How can a small protein grip a surface where β-strands and loops set acidic side chains beside nonpolar ones? Covering the nonpolar groups can favor binding, but stripping water from a charge is costly unless a partner replaces it. That is the problem posed by our target, a Suppressor of fused-like domain-containing protein from an unclassified Methylosinus.

Target sequence: MIPSEVVTFFRSTIEATWPHTPVSWPNEQPFDPAGGAYLALTFPMFYETLASFGSPGSSYLAGEGAAHIELLTPLGAGLDDASAPWQTRLMTLVALLRPKTFANGLGNTFDVASFHESVEDSYFVRSLAIPYEFQRFG

The starting binder is a 73-residue minibinder: SAELARQAREVPNMFMPPPPEGEPAELLHEFRRLRRRIRRGEGDEDDLEELRRLAEELRPVEREDYARYRAER

This is the structural model for those sequences.
Amino acid sequence: MIPSEVVTFFRSTIEATWPHTPVSWPNEQPFDPAGGAYLALTFPMFYETLASFGSPGSSYLAGEGAAHIELLTPLGAGLDDASAPWQTRLMTLVALLRPKTFANGLGNTFDVASFHESVEDSYFVRSLAIPYEFQRFG
Amino acid sequence: SAELARQAREVPNMFMPPPPEGEPAELLHEFRRLRRRIRRGEGDEDDLEELRRLAEELRPVEREDYARYRAER
């Protein structure tokens, strides 16, 4: 299960700083972009291990995963220009997500682990992954 | 449909840094294309079955890729 603090960090940053498209959130369906550009947030993985033993409720749990951010823009509008500079807009958002600490130091993100572009169906797709760690006691 | 989109959410997305080359790259591209398509409400049951098949084929590749990424981080 993805920690709610991780989801909250990514979602609140996107909600506060990304005005350019609707966003497909990981837990909201159905989503209909109506043929327009959109951003998608997903969490492909989360692994958690016991890092140290303690008294009941004091065990240290170390978690890690990644957030996957995808920007989909209609073909024919795939070139950046002054009216719709999608690459610049996306990188501006990414700069606010990495490297950061959150949840009072229990969480942190890292530099982007991957970035790639593709064309599929009626969209040009820019995808990237932001790895994170999250610790808790339990 | 909304049901197929819900079932597609139960197929986790893939985390593969660095991106694979060759046939695994083509499978990953198709996996992501289908997953996005179904989540937009545009897919059918055949698409969802293919998404699940691709996931089964790609998960071992993802595990190896993640292990390499983790070792270098």
């Amino acid at each position: 299960m993805i920690p709610s603090e991780v989801v909250t960090f990514f979602r609140s940053t996107i909600e506060a700083t990304w005005p350019h498209t609707p966003v497909s959130w990981p837990n909201e369906q159905p989503f209909d972009p109506a043929g327009g550009a959109y951003l998608a947030l997903t969490f492909p993985m989360f692994y958690e291990t016991l890092a140290s033993f303690g008294s009941p409720g004091s065990s240290y749990l170390a978690g890690e995963g990644a957030a996957h951010i995808e920007l989909l823009t209609p073909l024919g509008a795939g070139l950046d220009d002054a009216s719709a500079p999608w690459q610049t807009r996306l990188m501006t958002l990414v700069a606010l997500l990495r490297p950061k600490t959150f949840a009072n130091g229990l969480g942190n993100t890292f530099d982007v682990a991957s970035f790639h572009e593709s064309v599929e169906d009626s969209y040009f797709v820019r995808s990237l992954a932001i790895p994170y760690e999250f610790q808790r006691f339990g | 449909s909304a049901e197929l989109a819900r079932q597609a959410r139960e197929v986790p997305n893939m985390f593969m840094p660095p991106p694979p080359e060759g046939e695994p790259a083509e499978l990953l591209h198709e996996f992501r294309r289908l997953r996005r398509r179904i989540r937009r409400g545009e897919g059918d049951e055949d698409d969802l079955e293919e998404l699940r098949r691709l996931a089964e084929e790609l998960r071992p590749v993802e595990r190896e890729d993640y292990a390499r990424y983790r070792a270098e981080r």

All structures and effects here come from a structure prediction model, and real binding may differ. Each step makes substitutions in the working design, the best binder so far, and a variant replaces it only by doing better.

## Step 1: N13E/R40D

Q: The starting binder has no reliable placement on the target, so its loop residue Asn13 and helix 2 residue Arg40 have no known partners. Is predicted binding impaired by N13E/R40D?

A: Yes, it is impaired. The variant also lacks a reliable placement, so contacts cannot explain the result. Added negative charge may suit this acidic target poorly.

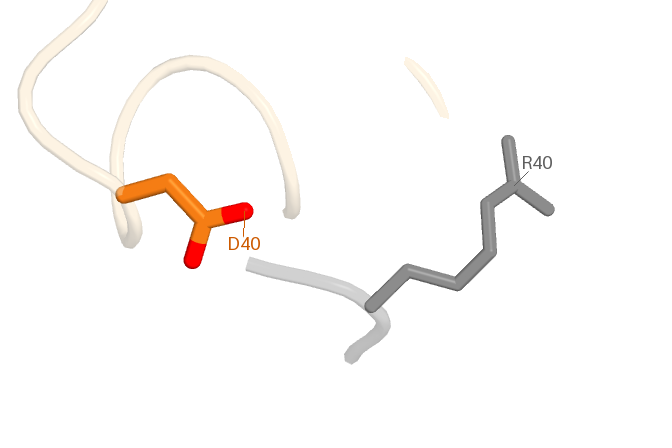
R40D, with the old binder laid onto the new pose and no target residue near enough to draw; close-ups show old side chains gray, new ones orange and target residues blue. Throughout, dashed lines are the polar contacts of just the one model drawn; the discussion ignores those that don't recur across predictions.

## Step 2: A2M/R36K

Q: Binder Ala2 in helix 1 and Arg36 in helix 2 likewise have no known partners. In the model, does A2M/R36K tighten or loosen the complex?

A: It tightens the modelled complex greatly, and both substitutions are carried forward. A definite pose emerges: binder Met2 rests on target Pro30, while Lys36 lies against target Glu70 and Leu72 and forms salt bridges with Glu70 and Glu120. Lysine offers a nonpolar stem and a charged tip, which seem to suit this mixed patch, though Met2 may share the credit.

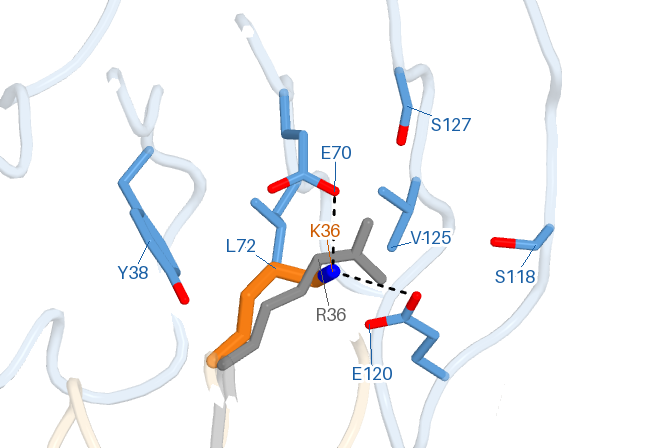
R36K among target residues including Glu70, Leu72 and Glu120.

## Step 3: R9P/R33H/R37Q

Q: Binder Arg9 in helix 1 grazes target Pro26, Asn27 and Glu28. In helix 2, Arg33 and Arg37 form salt bridges with target Asp121, and Arg33 also leans on Glu120. Would you expect R9P/R33H/R37Q to help the binder engage?

A: No, it should hinder engagement severely. The model can no longer place the binder reliably. Losing positive charge beside target Asp121 is a likely cause, and proline may also distort helix 1.

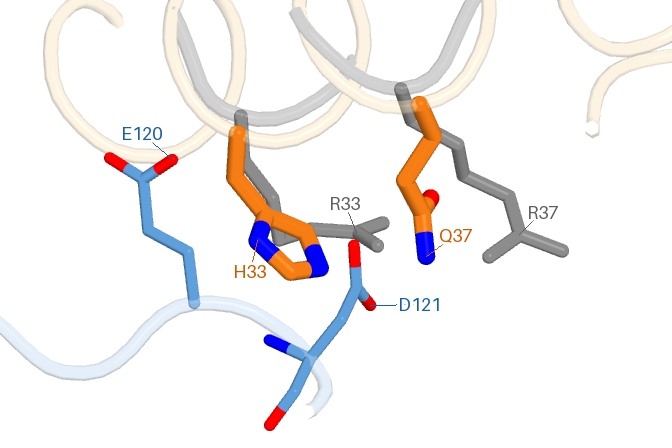
R33H/R37Q laid onto the earlier pose, beside target Glu120 and Asp121.

## Step 4: M14P/R32W

Q: Binder Met14, in the loop, brushes target Pro44 and His68, while Arg32 in helix 2 brushes target His68, His116 and Glu120. Is predicted binding preserved in M14P/R32W?

A: No, it is sharply reduced, and the pose becomes uncertain. Such light contacts hardly explain this; proline may constrain the loop, or tryptophan may crowd the interface.

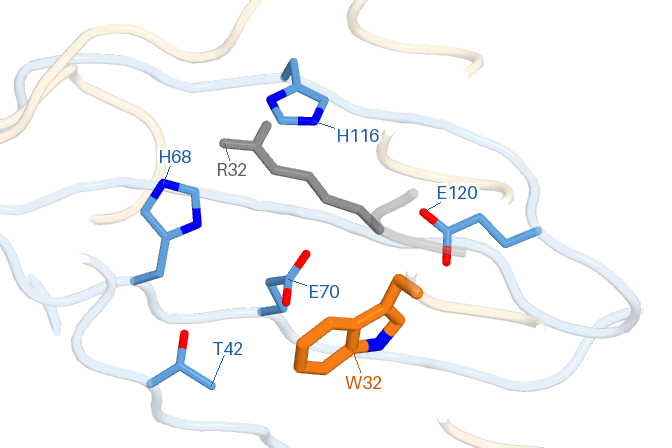
R32W laid onto the earlier pose, near target His68, His116 and Glu120.

## Step 5: P12T/R33L/R70N

Q: The binder's loop residue Pro12 skims target Pro44, Arg33 pairs with target Asp121, and Arg70 in helix 3 pairs with target Glu64. Is P12T/R33L/R70N a predicted improvement over the working design?

A: No, it is a long step backward, with no dependable pose. Neither leucine nor asparagine can form a salt bridge, which probably matters, although the loop substitution could contribute.

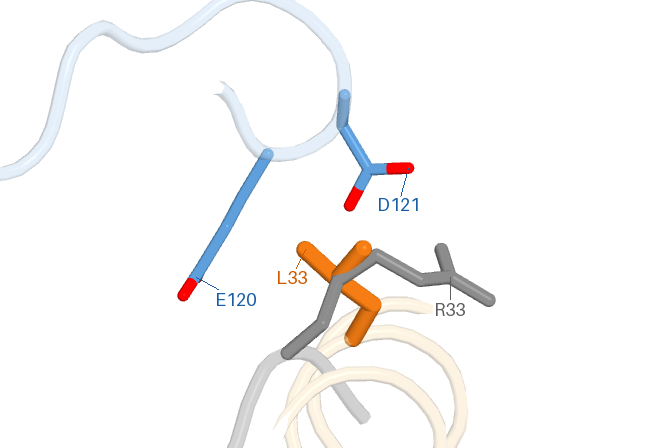
R33L laid onto the earlier pose, beside target Glu120 and Asp121.

## Step 6: F15L/P17F/R39S

Q: In the binder's loop, Phe15 covers target Pro44, Met45, Ala66 and Ala129, while Pro17 just reaches target Ala113 and Ser114. Arg39 in helix 2 hydrogen-bonds to the backbone of target Trp25 and rests on Pro30. Is predicted binding impaired by F15L/P17F/R39S?

A: Not at all; it is enhanced, and all three are carried forward. Binder Leu15 contacts target Pro44, Met45, His68 and Ala129, and Phe17 spreads over Met45, Ala66, Ala113, Ser114 and Ala129. Binder Ser39 only grazes target Pro30 and Phe31, but Arg9 gains hydrogen bonds to the backbone of target Trp25 and Gln29. Fuller coverage of the nonpolar patch plausibly helps, though no substitution is tested alone.

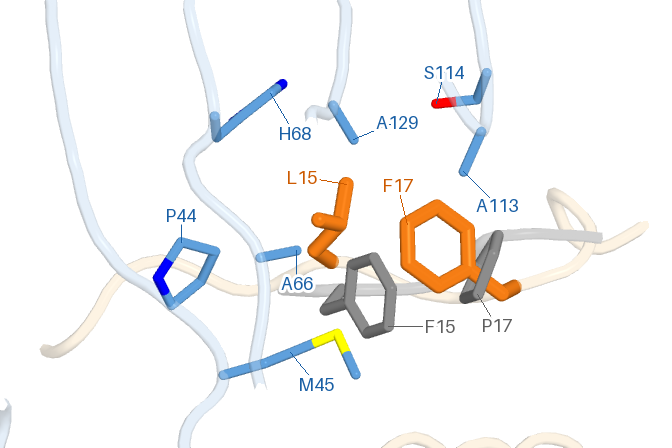
F15L/P17F by target residues including Pro44, Met45, Ala66, Ala113 and Ala129.

## Step 7: M2A/L15F

Q: Binder Met2 now lies on target Pro30 and Phe31, and Leu15 sits on the patch around target Met45. Does reverting both with M2A/L15F tighten or loosen the modelled complex?

A: It loosens the complex. Binder Ala2 scarcely reaches target Pro30, Phe15 keeps only target Pro44 and Ala129, and Phe17 loses Ala129. Binder Arg9 also loses its bond to target Gln29. Alanine is probably too short, and the phenylalanines may compete for room.

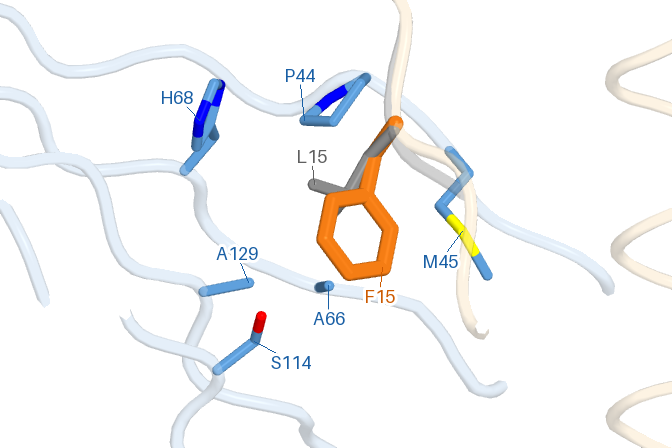
L15F near target Pro44, Met45, His68 and Ala129.

## Step 8: R32Y/R40Y

Q: Binder Arg32 rests on target His68. Arg40 lies against target Pro33, Tyr38 and Tyr123, with a hydrogen bond to Tyr38 and a salt bridge to Asp121. Would you expect R32Y/R40Y to help engagement?

A: No, it should hinder it greatly, and no trustworthy pose remains. Tyrosine could lie against rings, but cannot replace the charge of binder Arg40. Bulk at position 32 may add to the cost.

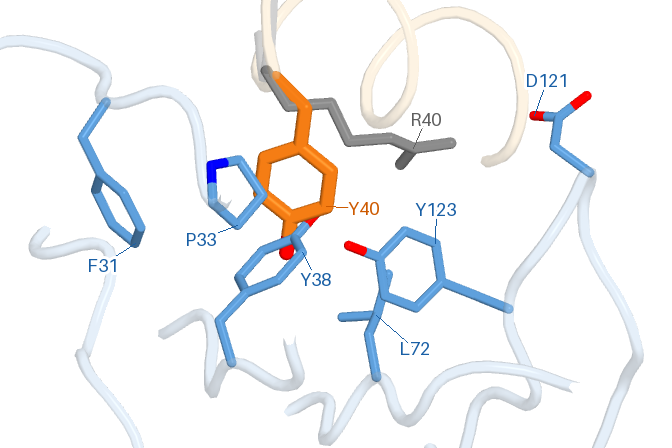
R40Y laid onto the earlier pose, by target Pro33, Tyr38, Asp121 and Tyr123.

## Step 9: R33Q/R73K

Q: Binder Arg33 contacts target Glu120 and pairs with Asp121, while the terminal Arg73 pairs with target Glu64. Is predicted binding preserved in R33Q/R73K?

A: No, it falls steeply, and the placement becomes unreliable. Lysine keeps its position's charge while glutamine does not, so suspicion falls on binder position 33, though it has never changed alone.

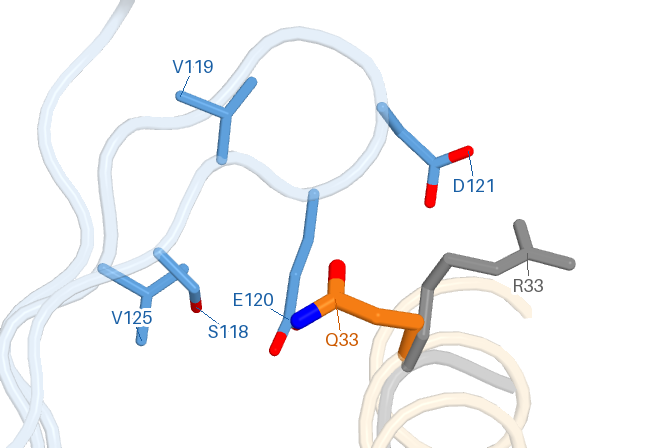
R33Q laid onto the earlier pose, near target Glu120 and Asp121.

## Step 10: N13S/P19I

Q: In the binder's loop, Asn13 hydrogen-bonds to target Thr42 and His68, and Pro19 lightly touches target Ser114. Is N13S/P19I a predicted improvement?

A: No, it is a step backward. Binder Ser13 touches target Thr42 and Pro44 without those hydrogen bonds, Ile19 finds no lasting partner, and helix 1 loses some contacts. Serine is probably too short to stand in for the amide, and removing proline may relax the loop.

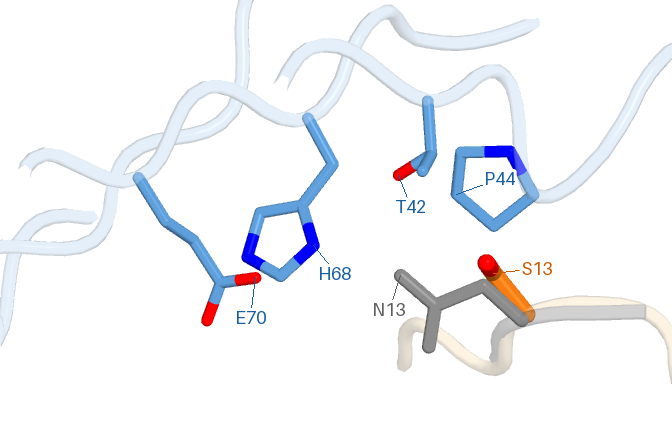
N13S near target Thr42, Pro44 and His68.

## Step 11: K36Y/R37W

Q: Binder Lys36 bridges target Glu70 and Glu120, and Arg37 pairs with target Asp121. Is predicted binding impaired by K36Y/R37W?

A: Yes, badly, and the model finds no convincing pose. Bulky neutral rings would likely cover these carboxylates without compensating their charge.

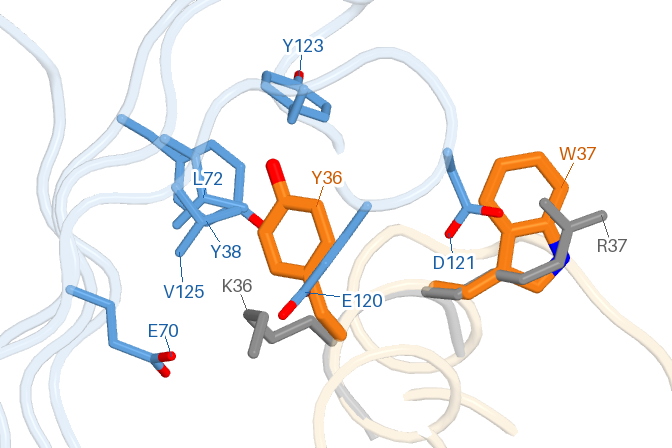
K36Y/R37W laid onto the earlier pose, near target Glu70, Leu72, Glu120 and Asp121.

## Step 12: R40E

Q: Binder Arg40 sits among target Pro33, Tyr38 and Tyr123 and pairs with Asp121. In the model, does R40E tighten or loosen the complex?

A: It loosens the modelled complex drastically, leaving the pose undefined. This time a single substitution is responsible. Glutamate presumably turns attraction to target Asp121 into repulsion, and lacks arginine's reach along the tyrosines.

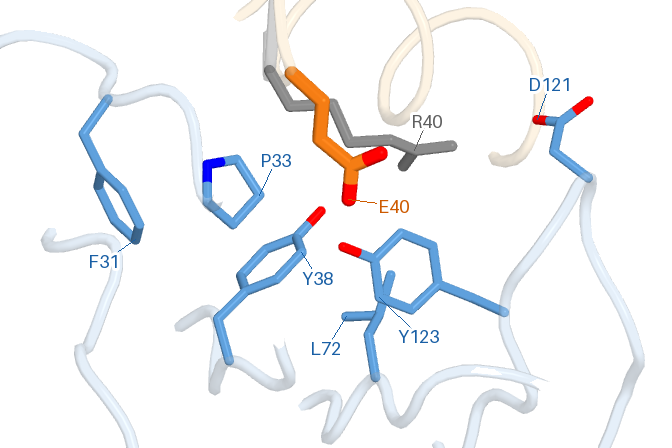
R40E laid onto the earlier pose, by target Tyr38, Asp121 and Tyr123.

## Step 13: M14F/R32F/R40N

Q: Binder Met14 grazes target Pro44, Arg32 leans on target His68, and Arg40 bonds to target Tyr38 and Asp121. Would you expect M14F/R32F/R40N to help engagement?

A: No, it should hinder it strongly, and the binder has no secure placement. Short, neutral asparagine seems a poor substitute at position 40, though either phenylalanine could also interfere.

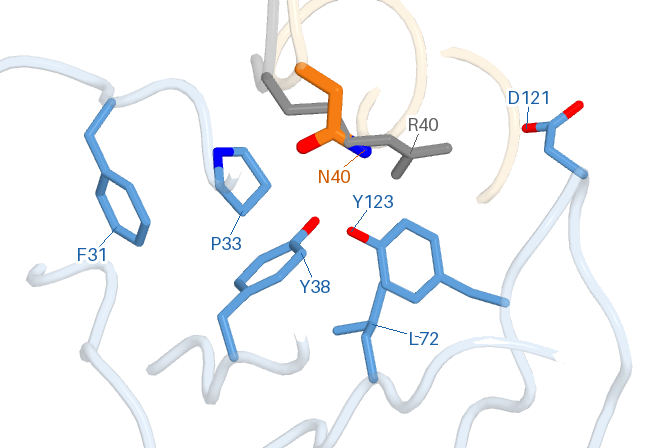
R40N laid onto the earlier pose, by target Tyr38, Asp121 and Tyr123.

## Step 14: R32Q/Y69R

Q: Binder Arg32 contacts target His68, while Tyr69 in helix 3 only brushes target Pro131. Is predicted binding preserved in R32Q/Y69R?

A: It is preserved and improved, and both are carried forward. Binder Gln32 skims target His68, and Arg69 skims target Met45 and Tyr47. Elsewhere, binder Arg6 gains contact with target Gln29, while Tyr66 loses a hydrogen bond to target Glu64. These contacts do not explain the gain, though positive charge near Glu64 may help. Arginine appears dispensable at binder position 32.

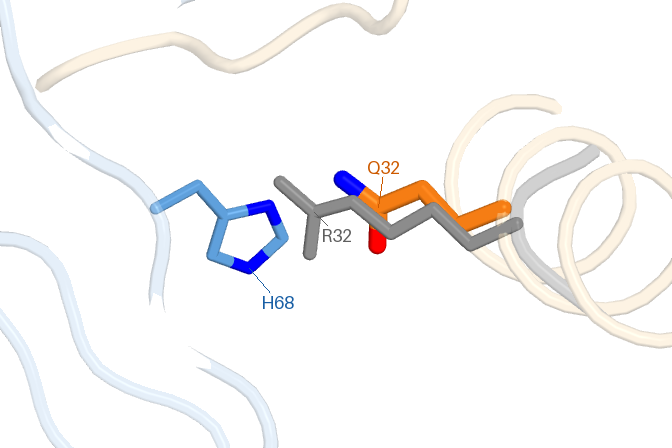
R32Q beside target His68.

## Step 15: D65N

Q: Binder Asp65 in helix 3 makes no lasting contact with the target. Is D65N a predicted improvement?

A: Yes, it is an improvement, and it is carried forward. Asn65 has no steady partner either, yet binder Glu62 gains a hydrogen bond to target Tyr47, Tyr66 regains its bond to target Glu64, and Phe17 settles against target Ala66. Removing a negative charge may let helix 3 sit more comfortably near Glu64.

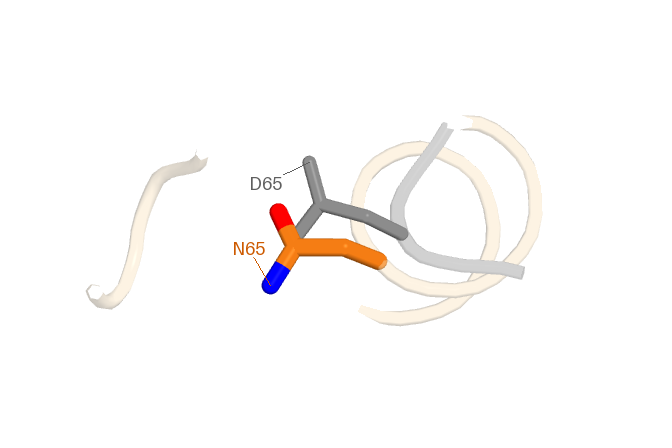
D65N, with no target residue near enough to draw.

## Step 16: N13F/L15F/Y66F

Q: Binder Asn13 bonds to target Thr42 and His68, and Leu15 covers target Pro44, Met45 and His68. Tyr66 lies on target Tyr47 and bonds to Glu64. Is predicted binding impaired by N13F/L15F/Y66F?

A: Yes, heavily, and no credible pose survives. Phenylalanine cannot supply the hydrogen bonds at binder positions 13 and 66, and the extra rings may crowd the loop.

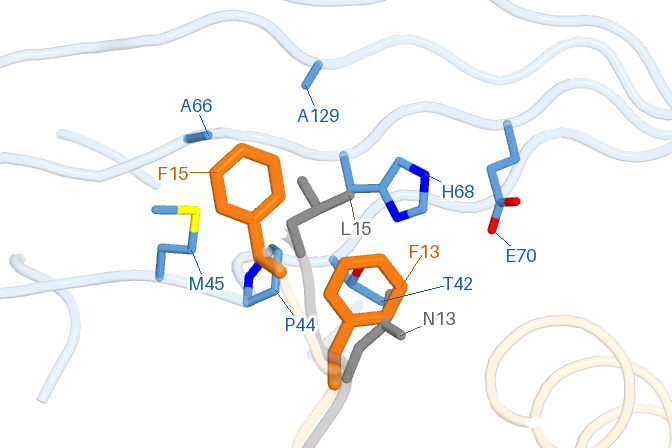
N13F/L15F laid onto the earlier pose, near target Thr42, Pro44, Met45 and His68.

## Step 17: A5I/R40K

Q: Binder Ala5 in helix 1 sits against target Pro30, and Arg40 contacts target Pro33, Tyr38, Asp121 and Tyr123. Does A5I/R40K tighten or loosen the modelled complex?

A: It loosens it greatly, and the pose is again uncertain. Lysine keeps the charge but lacks arginine's flat, hydrogen-bonding guanidinium group, so charge alone may be insufficient. Alternatively, isoleucine may be too large beside target Pro30.

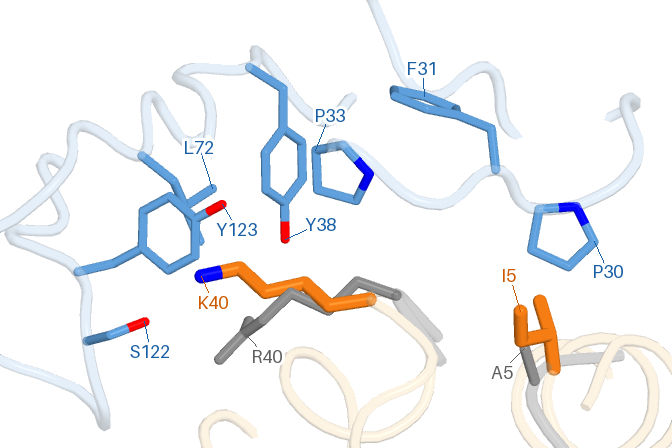
A5I/R40K laid onto the earlier pose, near target Pro30, Pro33, Tyr38 and Tyr123.

## What the target wants

The best design comes from step 15 and carries A2M/F15L/P17F/R32Q/R36K/R39S/D65N/Y69R. Its predicted binding is far better than the start's, with a confidently modelled interface.

Final sequence: SMELARQAREVPNMLMFPPPEGEPAELLHEFQRLRKRISRGEGDEDDLEELRRLAEELRPVERENYARRRAER

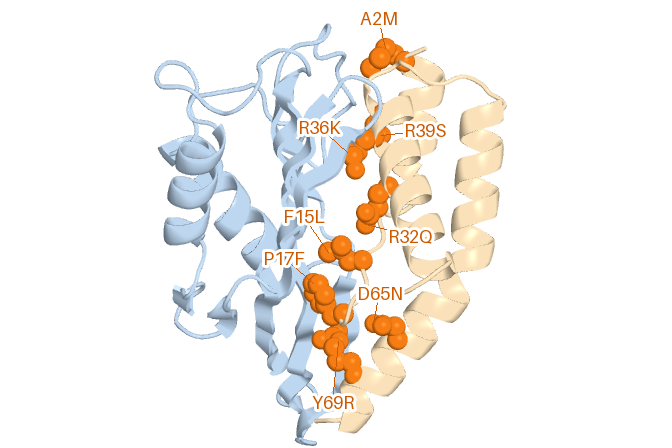
The final complex, with the target pale blue, the binder pale orange and side chains that differ from the start as orange spheres.

The predictions favor positive side chains facing the target's acids. On binder helix 2, Arg33, Arg37 and Arg40 meet target Asp121, and Lys36 meets Glu70 and Glu120. Arg40, which also lies against target Tyr38 and Tyr123, has the most direct support. At the binder's far end, Arg69, Arg70 and Arg73 converge on target Glu64, aided by a hydrogen bond from Tyr66 and a neutral residue at position 65.

They also favor nonpolar side chains of fitting size: binder Leu15 and Phe17 over the patch around target Met45, and Met2 and Ala5 against target Pro30. Hydrogen bonds complete the fit, from binder Asn13 to target Thr42 and His68, and from binder Arg9 to target Ser24 and the nearby backbone.

The predictions argue against removing or reversing helix 2's salt-bridging charges, giving up those hydrogen bonds, or placing aromatic rings at binder positions 15 and 32. Most of these lessons come from combined substitutions, so they support the overall pattern more firmly than any single choice.